# Designing a minibinder for a gp18 domain protein

How can a small protein grip a surface where oily side chains lie beside charged groups and exposed backbone? Covering the oily parts is favorable, but polar groups stripped of water need new partners. This site, made of strands and loops, belongs to a cyanophage baseplate Pam3 plug gp18 domain-containing protein from Asaia.

Target sequence: MTGIIPLTATPYQTLNIVLDGQNIRLDVQQRRTGVYLNVWLNDVQVVAGALALTDTYIVRAAYLGLPGDFAFIDLQGSDDPDYSGFGTRWFLFYSGA

Starting binder: DDDIDDFTLTHKGNTLRVRVDKKKGSIYFIKDKGGDSKDYKILKKLAIKIIALQYPKYFRLDKNGKLVKVKQ

This is the structural model for those sequences.
């Protein structure tokens, strides 16, 4: 499964989504130093406070059980994400098995 | 087929199917009928960057943001 996860332009949001048949809760948080992700797989937290950089995967293969990985894509350059540009400039991409 | 990968991107109900021929270095975009052309422009821009991320052995972005084949 591959696709864009729709985000709203808010400093904090929680999404409950099904990715590759798995129940995923995703927190997306704007802090002073950047955008951070928390990920729960079937109610078990598997990623805590991962800094979101642009054009790189956020979760590594060492997080067993996650069916895929996340990356932000900047349509205007290669800058790290900011919440004010969610849905227009920075897009969260998921790449699964 | 090991040389050809397909994936789809969806944005606001519009779907772009992307086919990557790694051997030939070719990229094909297939749009659904009846979609909004503005959303497909966004989907194509996303796909180009995603291909550079997903297939760094075969493709990269040049200084102008165009997708080019990586030398072997």

The 72-residue binder meets the target with a helix and its first strand. All structures and outcomes here are computed predictions, untested by experiment. Every mutation is in the binder, and each mutant is made from, and compared with, the best design so far.

## Mutant 1

Problem: Leu46, on the helix, rests against the target's Ile4, Ile73, Leu75 and Phe91. What does Leu46→Pro do?

Solution: The mutant is predicted to bind far worse, and no reliable pose emerges. Proline lacks the backbone NH that a helix needs, so it probably distorts the helix as well as shrinking the hydrophobic contact.

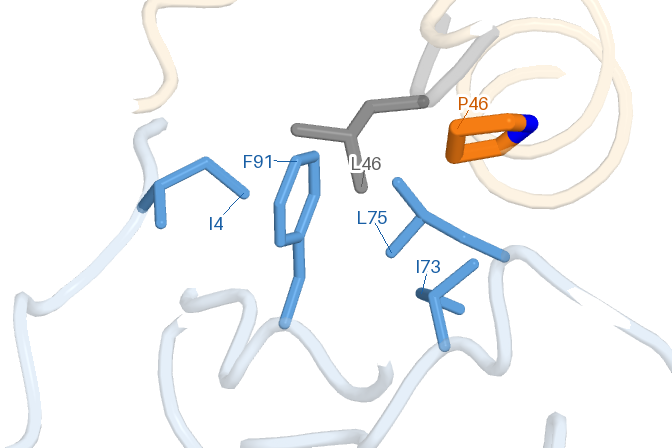
Leu46→Pro, with the old side chain in gray, the new one in orange and target Ile4, Ile73, Leu75 and Phe91 in blue. In every panel, a dashed line is a polar contact in that particular model; the text goes by what most predictions agree on, which may be fewer bonds.

## Mutant 2

Problem: Lys45, also on the helix, only grazes target Leu75. How does Lys45→Tyr fare?

Solution: It is predicted to be harmful. Tyrosine lies against Leu75 and hydrogen-bonds to its backbone, while binder Lys49 trades packing on target Asp74 for a salt bridge with target Asp55. These contacts do not explain the setback.

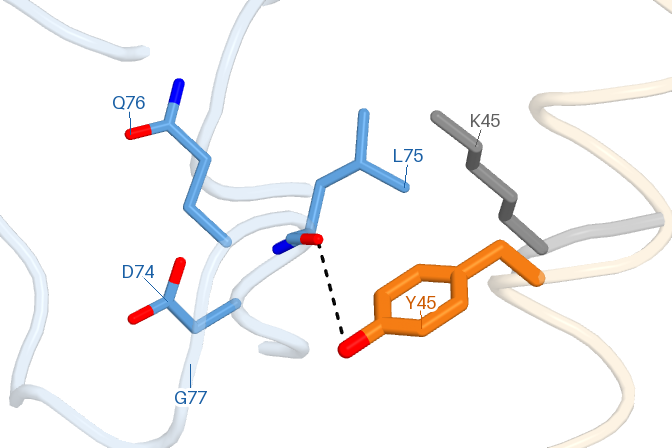
Lys45→Tyr beside target Asp74, Leu75, Gln76 and Gly77.

## Mutant 3

Problem: Lys45 borders the target's hydrophobic patch around Leu75, and Leu46 sits on it. What follows from Lys45→Arg + Leu46→Phe?

Solution: The pair is predicted to bind much worse. Arg45 hydrogen-bonds to the target's Leu75 backbone and Phe46 keeps leucine's partners, but binder Phe7, Lys49 and Ile50 lose packing on target Thr2, Asp74 and Ile73, respectively. The ring may wedge the surfaces apart, though arginine could share the blame.

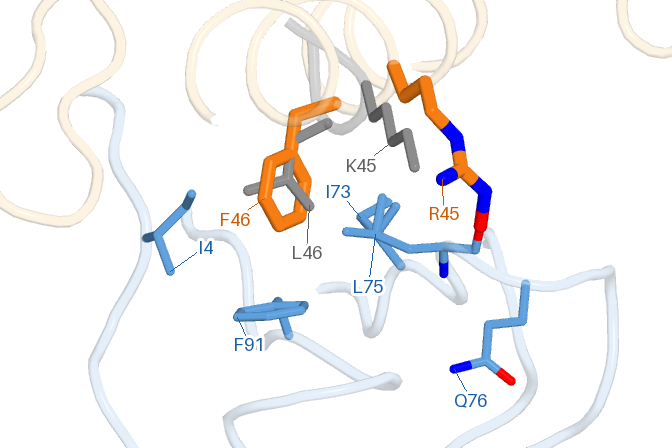
Lys45→Arg + Leu46→Phe with target Ile4, Ile73, Leu75, Gln76 and Phe91.

## Mutant 4

Problem: Leu46 covers target Ile4, Ile73, Leu75 and Phe91. What about Leu46→Gly?

Solution: This mutant is predicted to bind worse. Glycine merely brushes Ile73 and Leu75, probably leaving a gap and loosening the helix. Binder Lys49 and Leu53 gain contact with target Asp55, apparently too little to compensate.

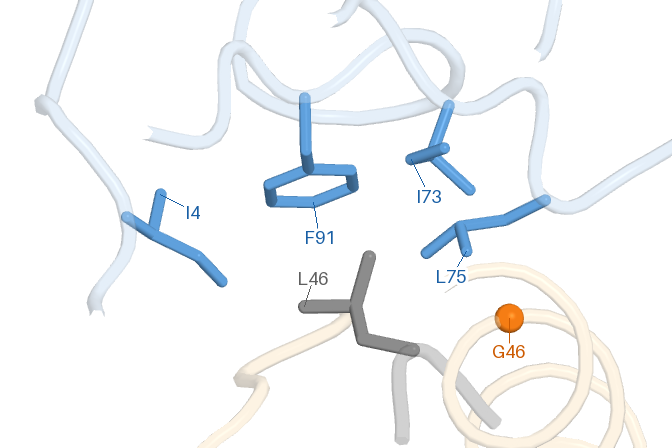
Leu46→Gly against target Ile4, Ile73, Leu75 and Phe91.

## Mutant 5

Problem: Gln54, on the helix, leans on target Phe93 and hydrogen-bonds to target Ser95. What is the effect of Gln54→Pro?

Solution: It is predicted to be very harmful. Both interactions vanish, and the binder shifts, bringing proline against target Thr56. The lost hydrogen bond and a strained helix are likely causes.

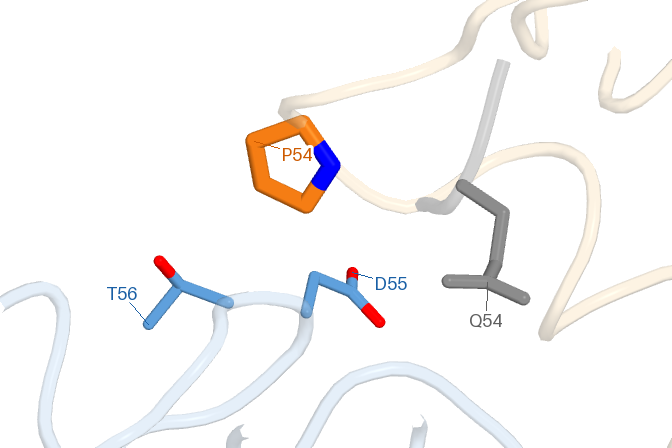
Gln54→Pro near target Asp55 and Thr56, with the old binder laid onto the new pose.

## Mutant 6

Problem: Lys49, on the helix, lies along target Ile73 and Asp74 and hydrogen-bonds to the backbone of target Asp74 and Gly77. How does Lys49→Phe change things?

Solution: The mutant is predicted to bind far worse, with its placement uncertain. A rigid ring may fit poorly where a flexible chain lay, and it cannot make those hydrogen bonds.

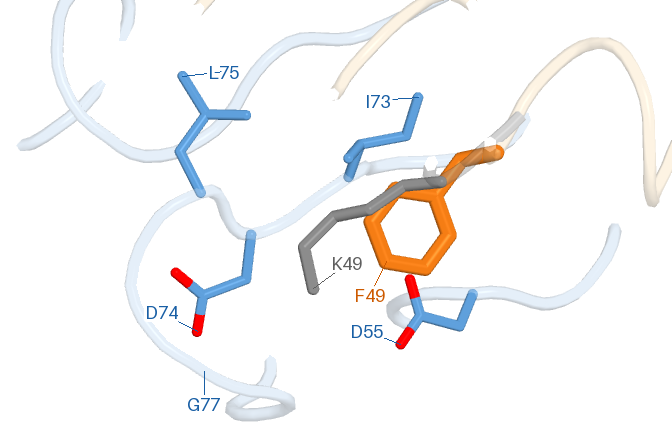
Lys49→Phe with target Asp55, Ile73, Asp74, Leu75 and Gly77.

## Mutant 7

Problem: Lys49 spans target Ile73 and the backbone of Asp74 and Gly77. What does Lys49→Ala do?

Solution: The mutation is predicted to be harmful. Alanine hardly reaches Ile73, so it probably gives up the hydrogen bonds without offering packing in return.

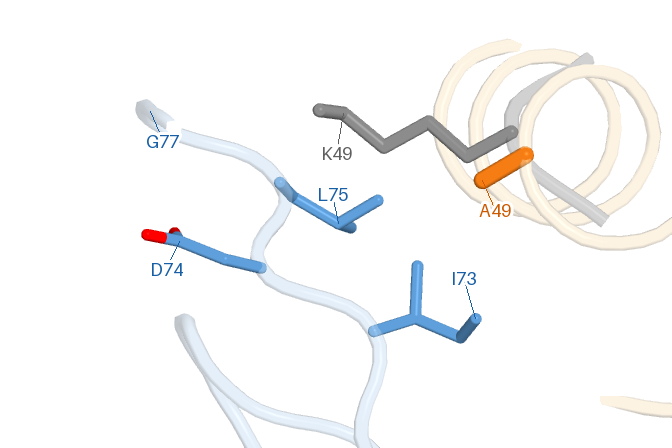
Lys49→Ala beside target Ile73, Asp74, Leu75 and Gly77.

## Mutant 8

Problem: Leu53, a helical turn further on, touches target Tyr57. What comes of Leu53→Ala?

Solution: It is predicted to bind much worse and yields no dependable pose. A lone methyl group likely offers too little hydrophobic surface to hold this end of the helix.

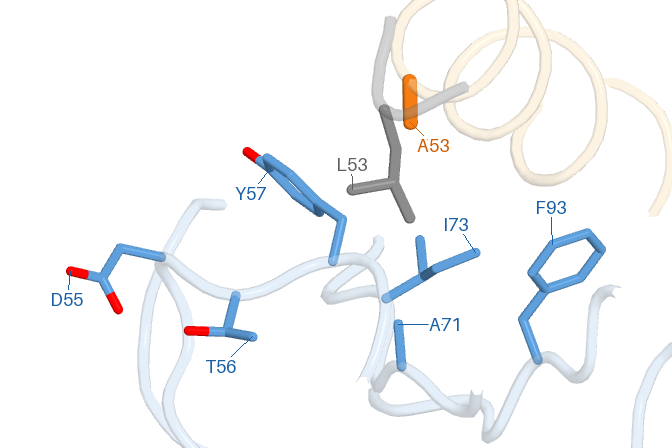
Leu53→Ala among target Asp55, Thr56, Tyr57, Ala71, Ile73 and Phe93.

## Mutant 9

Problem: Gln54 contacts target Phe93 and Ser95. How does Gln54→Lys compare?

Solution: This mutant is predicted to bind better and becomes the best design so far. Lysine keeps a hydrogen bond to Ser95, and both packs against and hydrogen-bonds to target Thr2. Binder Leu9 also meets target Gly3. Lysine's longer reach probably lets it bridge the target's two strands.

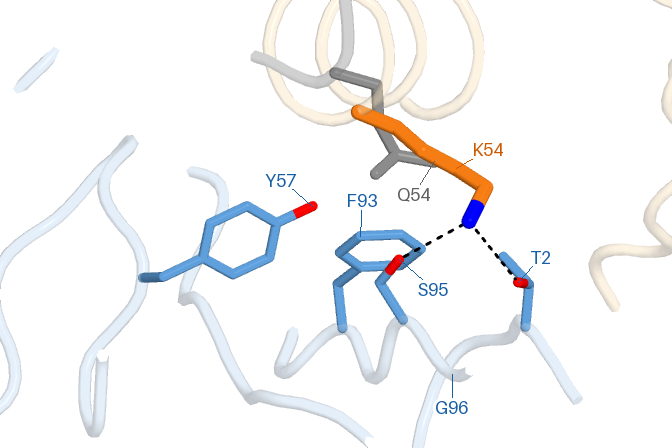
Gln54→Lys with target Thr2, Tyr57, Phe93, Ser95 and Gly96.

## Mutant 10

Problem: Ser26, on the binder's third strand, has no lasting contact with the target. What does Ser26→Lys do?

Solution: It is predicted to be harmless, with no clear gain, and is not kept. Lysine also stays clear of the target, which likely explains the indifference.

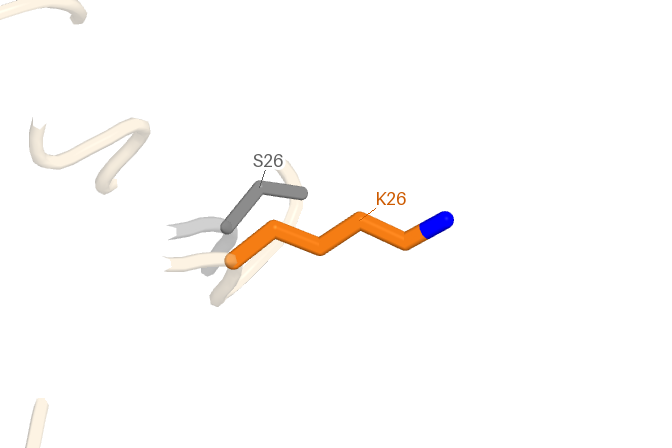
Ser26→Lys, with no target residue close enough to be drawn.

## Mutant 11

Problem: Lys49 still contacts target Ile73, Asp74 and Gly77. How does Lys49→Phe fare with Lys54 in place?

Solution: Again it is predicted to bind worse, though less drastically. The ring now settles on target Ile73 and Leu75, but the backbone hydrogen bonds are gone. Its bulk or shape may keep that packing from repaying the loss.

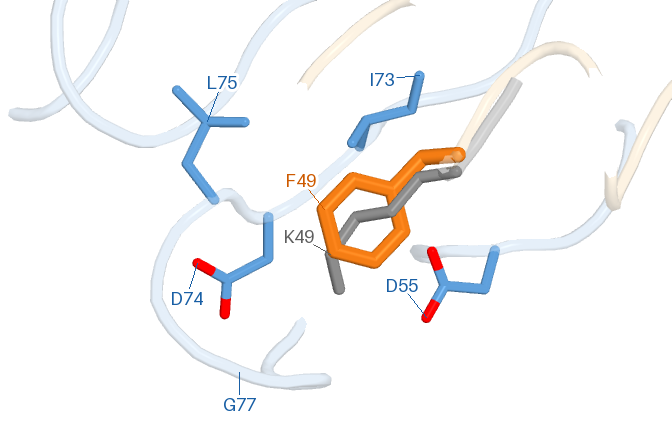
Lys49→Phe beside target Asp55, Ile73, Asp74, Leu75 and Gly77.

## Mutant 12

Problem: On the helix, Ile50 touches target Ile73 and Phe93, while Lys54 hydrogen-bonds to target Thr2 and Ser95. What results from Ile50→Val + Lys54→Ala?

Solution: Together they are predicted to be very harmful. Valine retains only Phe93, alanine makes neither hydrogen bond, and binder Leu9 leaves target Gly3. Either shortened side chain could be responsible.

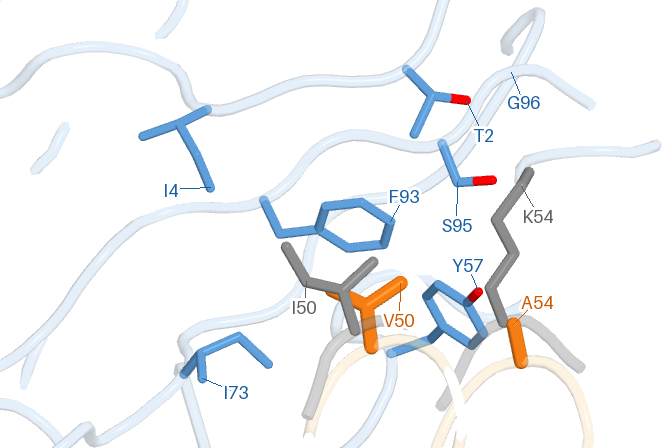
Ile50→Val + Lys54→Ala with target Thr2, Ile4, Tyr57, Ile73, Phe93, Ser95 and Gly96.

## Mutant 13

Problem: Lys49 packs against target Ile73 and Asp74 and bonds to the nearby backbone. What about Lys49→Leu?

Solution: The swap is predicted to be harmless but no improvement, so lysine stays. Leucine covers target Ile73 and Leu75, which seems to offset the lost hydrogen bonds. Phenylalanine touches the same residues yet fares worse, suggesting that shape matters.

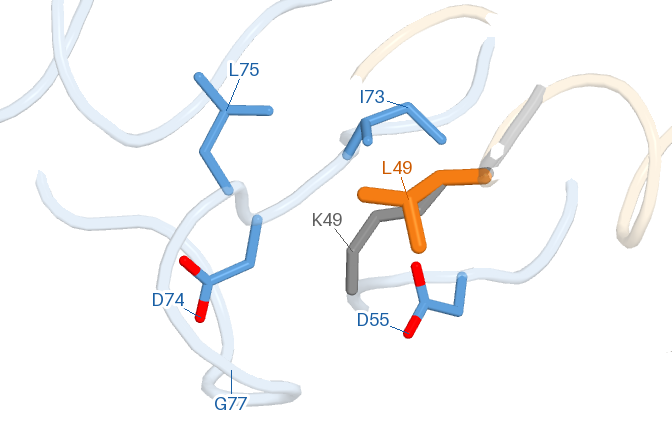
Lys49→Leu with target Asp55, Ile73, Asp74, Leu75 and Gly77.

## Mutant 14

Problem: Leu9, on the first strand, lies against target Gly3 and Ile4. What does Leu9→Asp do?

Solution: The mutant is predicted to bind far worse. Aspartate scarcely meets Ile4, and a new hydrogen bond from binder Lys54 to the target's Gly96 backbone does not rescue it. A short, charged side chain probably suits this nonpolar spot poorly.

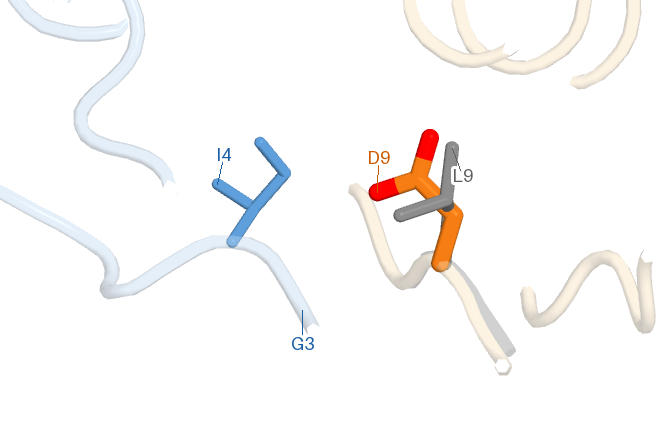
Leu9→Asp beside target Gly3 and Ile4.

## Mutant 15

Problem: Leu9 and Leu46 both touch target Ile4, and Leu46 also covers Ile73, Leu75 and Phe91. What follows from Leu9→Ile + Leu46→Met?

Solution: The combination is predicted to be harmful. Ile9 only skims Ile4, and Met46 misses Ile73. Both remain hydrophobic, so fit is the likely issue, though their effects cannot be separated.

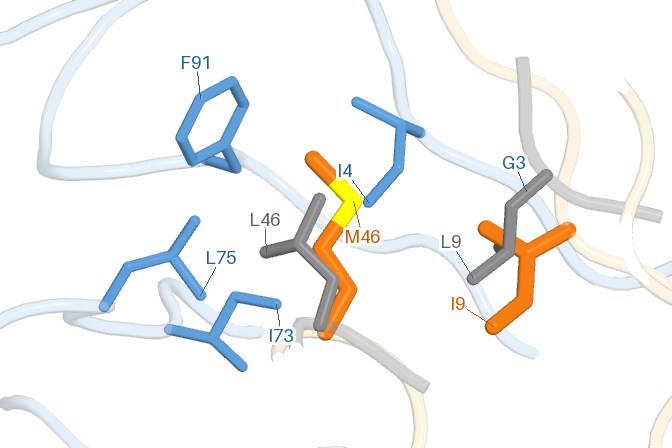
Leu9→Ile + Leu46→Met with target Gly3, Ile4, Ile73, Leu75 and Phe91.

## Mutant 16

Problem: Leu53 now rests on target Tyr57 and Phe93. How does Leu53→Val fare?

Solution: It is predicted to be helpful and is carried forward in the best design so far. Valine keeps those partners and adds target Asp55 and Thr56. Its compact branch may nestle against this loop while supplying the bulk that alanine lacks.

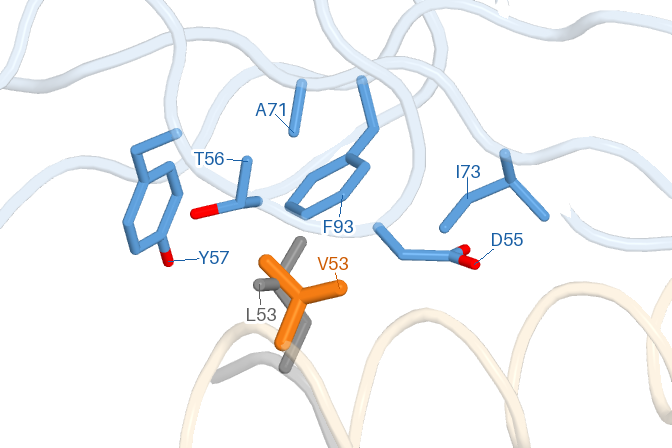
Leu53→Val among target Asp55, Thr56, Tyr57, Ala71, Ile73 and Phe93.

## Mutant 17

Problem: His11, on the first strand, touches target Phe91, and Val53 meets target Asp55, Thr56, Tyr57 and Phe93. What comes of His11→Phe + Val53→Leu?

Solution: This mutant is predicted to bind worse. Both positions keep their partners, so the contacts offer little explanation. Undoing the valine gain may be enough, leaving the effect of Phe11 unclear.

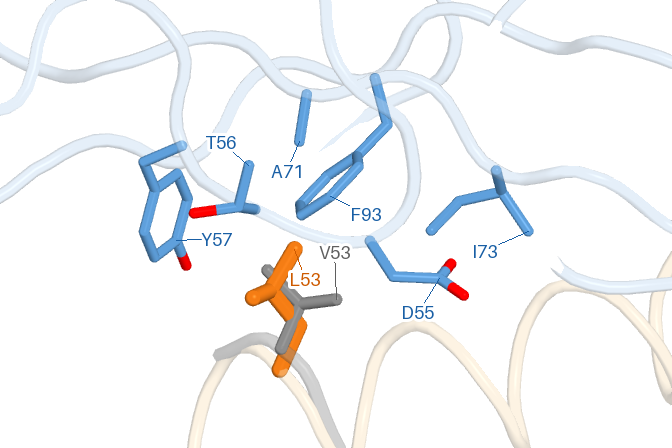
Val53→Leu with target Asp55, Thr56, Tyr57, Ala71, Ile73 and Phe93.

## Mutant 18

Problem: Thr8, on the first strand, grazes target Thr2 and Gly3, and Leu46 currently covers target Ile73, Leu75 and Phe91. What does Thr8→Asp + Leu46→Ile do?

Solution: The pair is predicted to bind better, and both mutations are kept. Asp8 stays peripheral, while Ile46 regains target Ile4, although binder Lys45, Lys49 and Val53 shed some contacts. Isoleucine may fill the patch better, but neither mutation is tried alone.

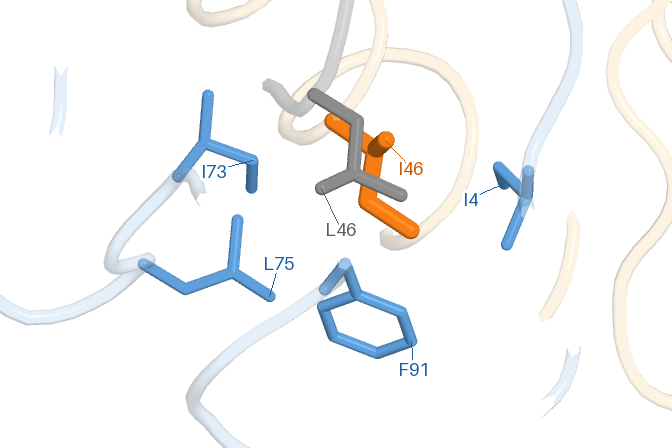
Leu46→Ile against target Ile4, Ile73, Leu75 and Phe91.

## What the target wants

The best design overall carries Thr8→Asp + Leu46→Ile + Leu53→Val + Gln54→Lys. It is predicted to bind far better than the starting binder, with a confidently modelled interface.

Final binder: DDDIDDFDLTHKGNTLRVRVDKKKGSIYFIKDKGGDSKDYKILKKIAIKIIAVKYPKYFRLDKNGKLVKVKQ

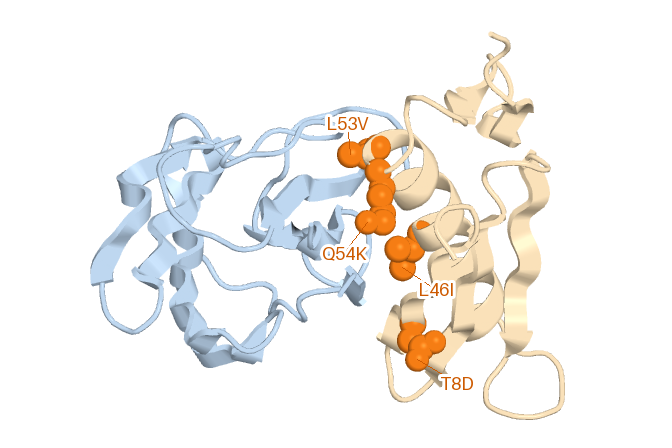
The final complex, with the target in pale blue, the binder in pale orange and the side chains that differ from the start as orange spheres.

The predictions favor a medium-sized, branched hydrophobic side chain at binder position 46, covering target Ile4, Ile73, Leu75 and Phe91. They favor valine at 53 against target Tyr57 and Phe93, and leucine at 9 over target Gly3 and Ile4. Binder Phe7, His11 and Ile50 add packing on target Thr2, Phe91 and Phe93, respectively.

On the polar side, lysine is preferred at binder position 54, reaching target Thr2 and Ser95. Position 49 accepts either lysine, which bonds to the target's backbone, or leucine, which relies on packing.

The predictions argue against proline at 46 or 54, tiny residues at 46, 49 or 53, aspartate at 9, and the aromatic rings tried at 45 and 49.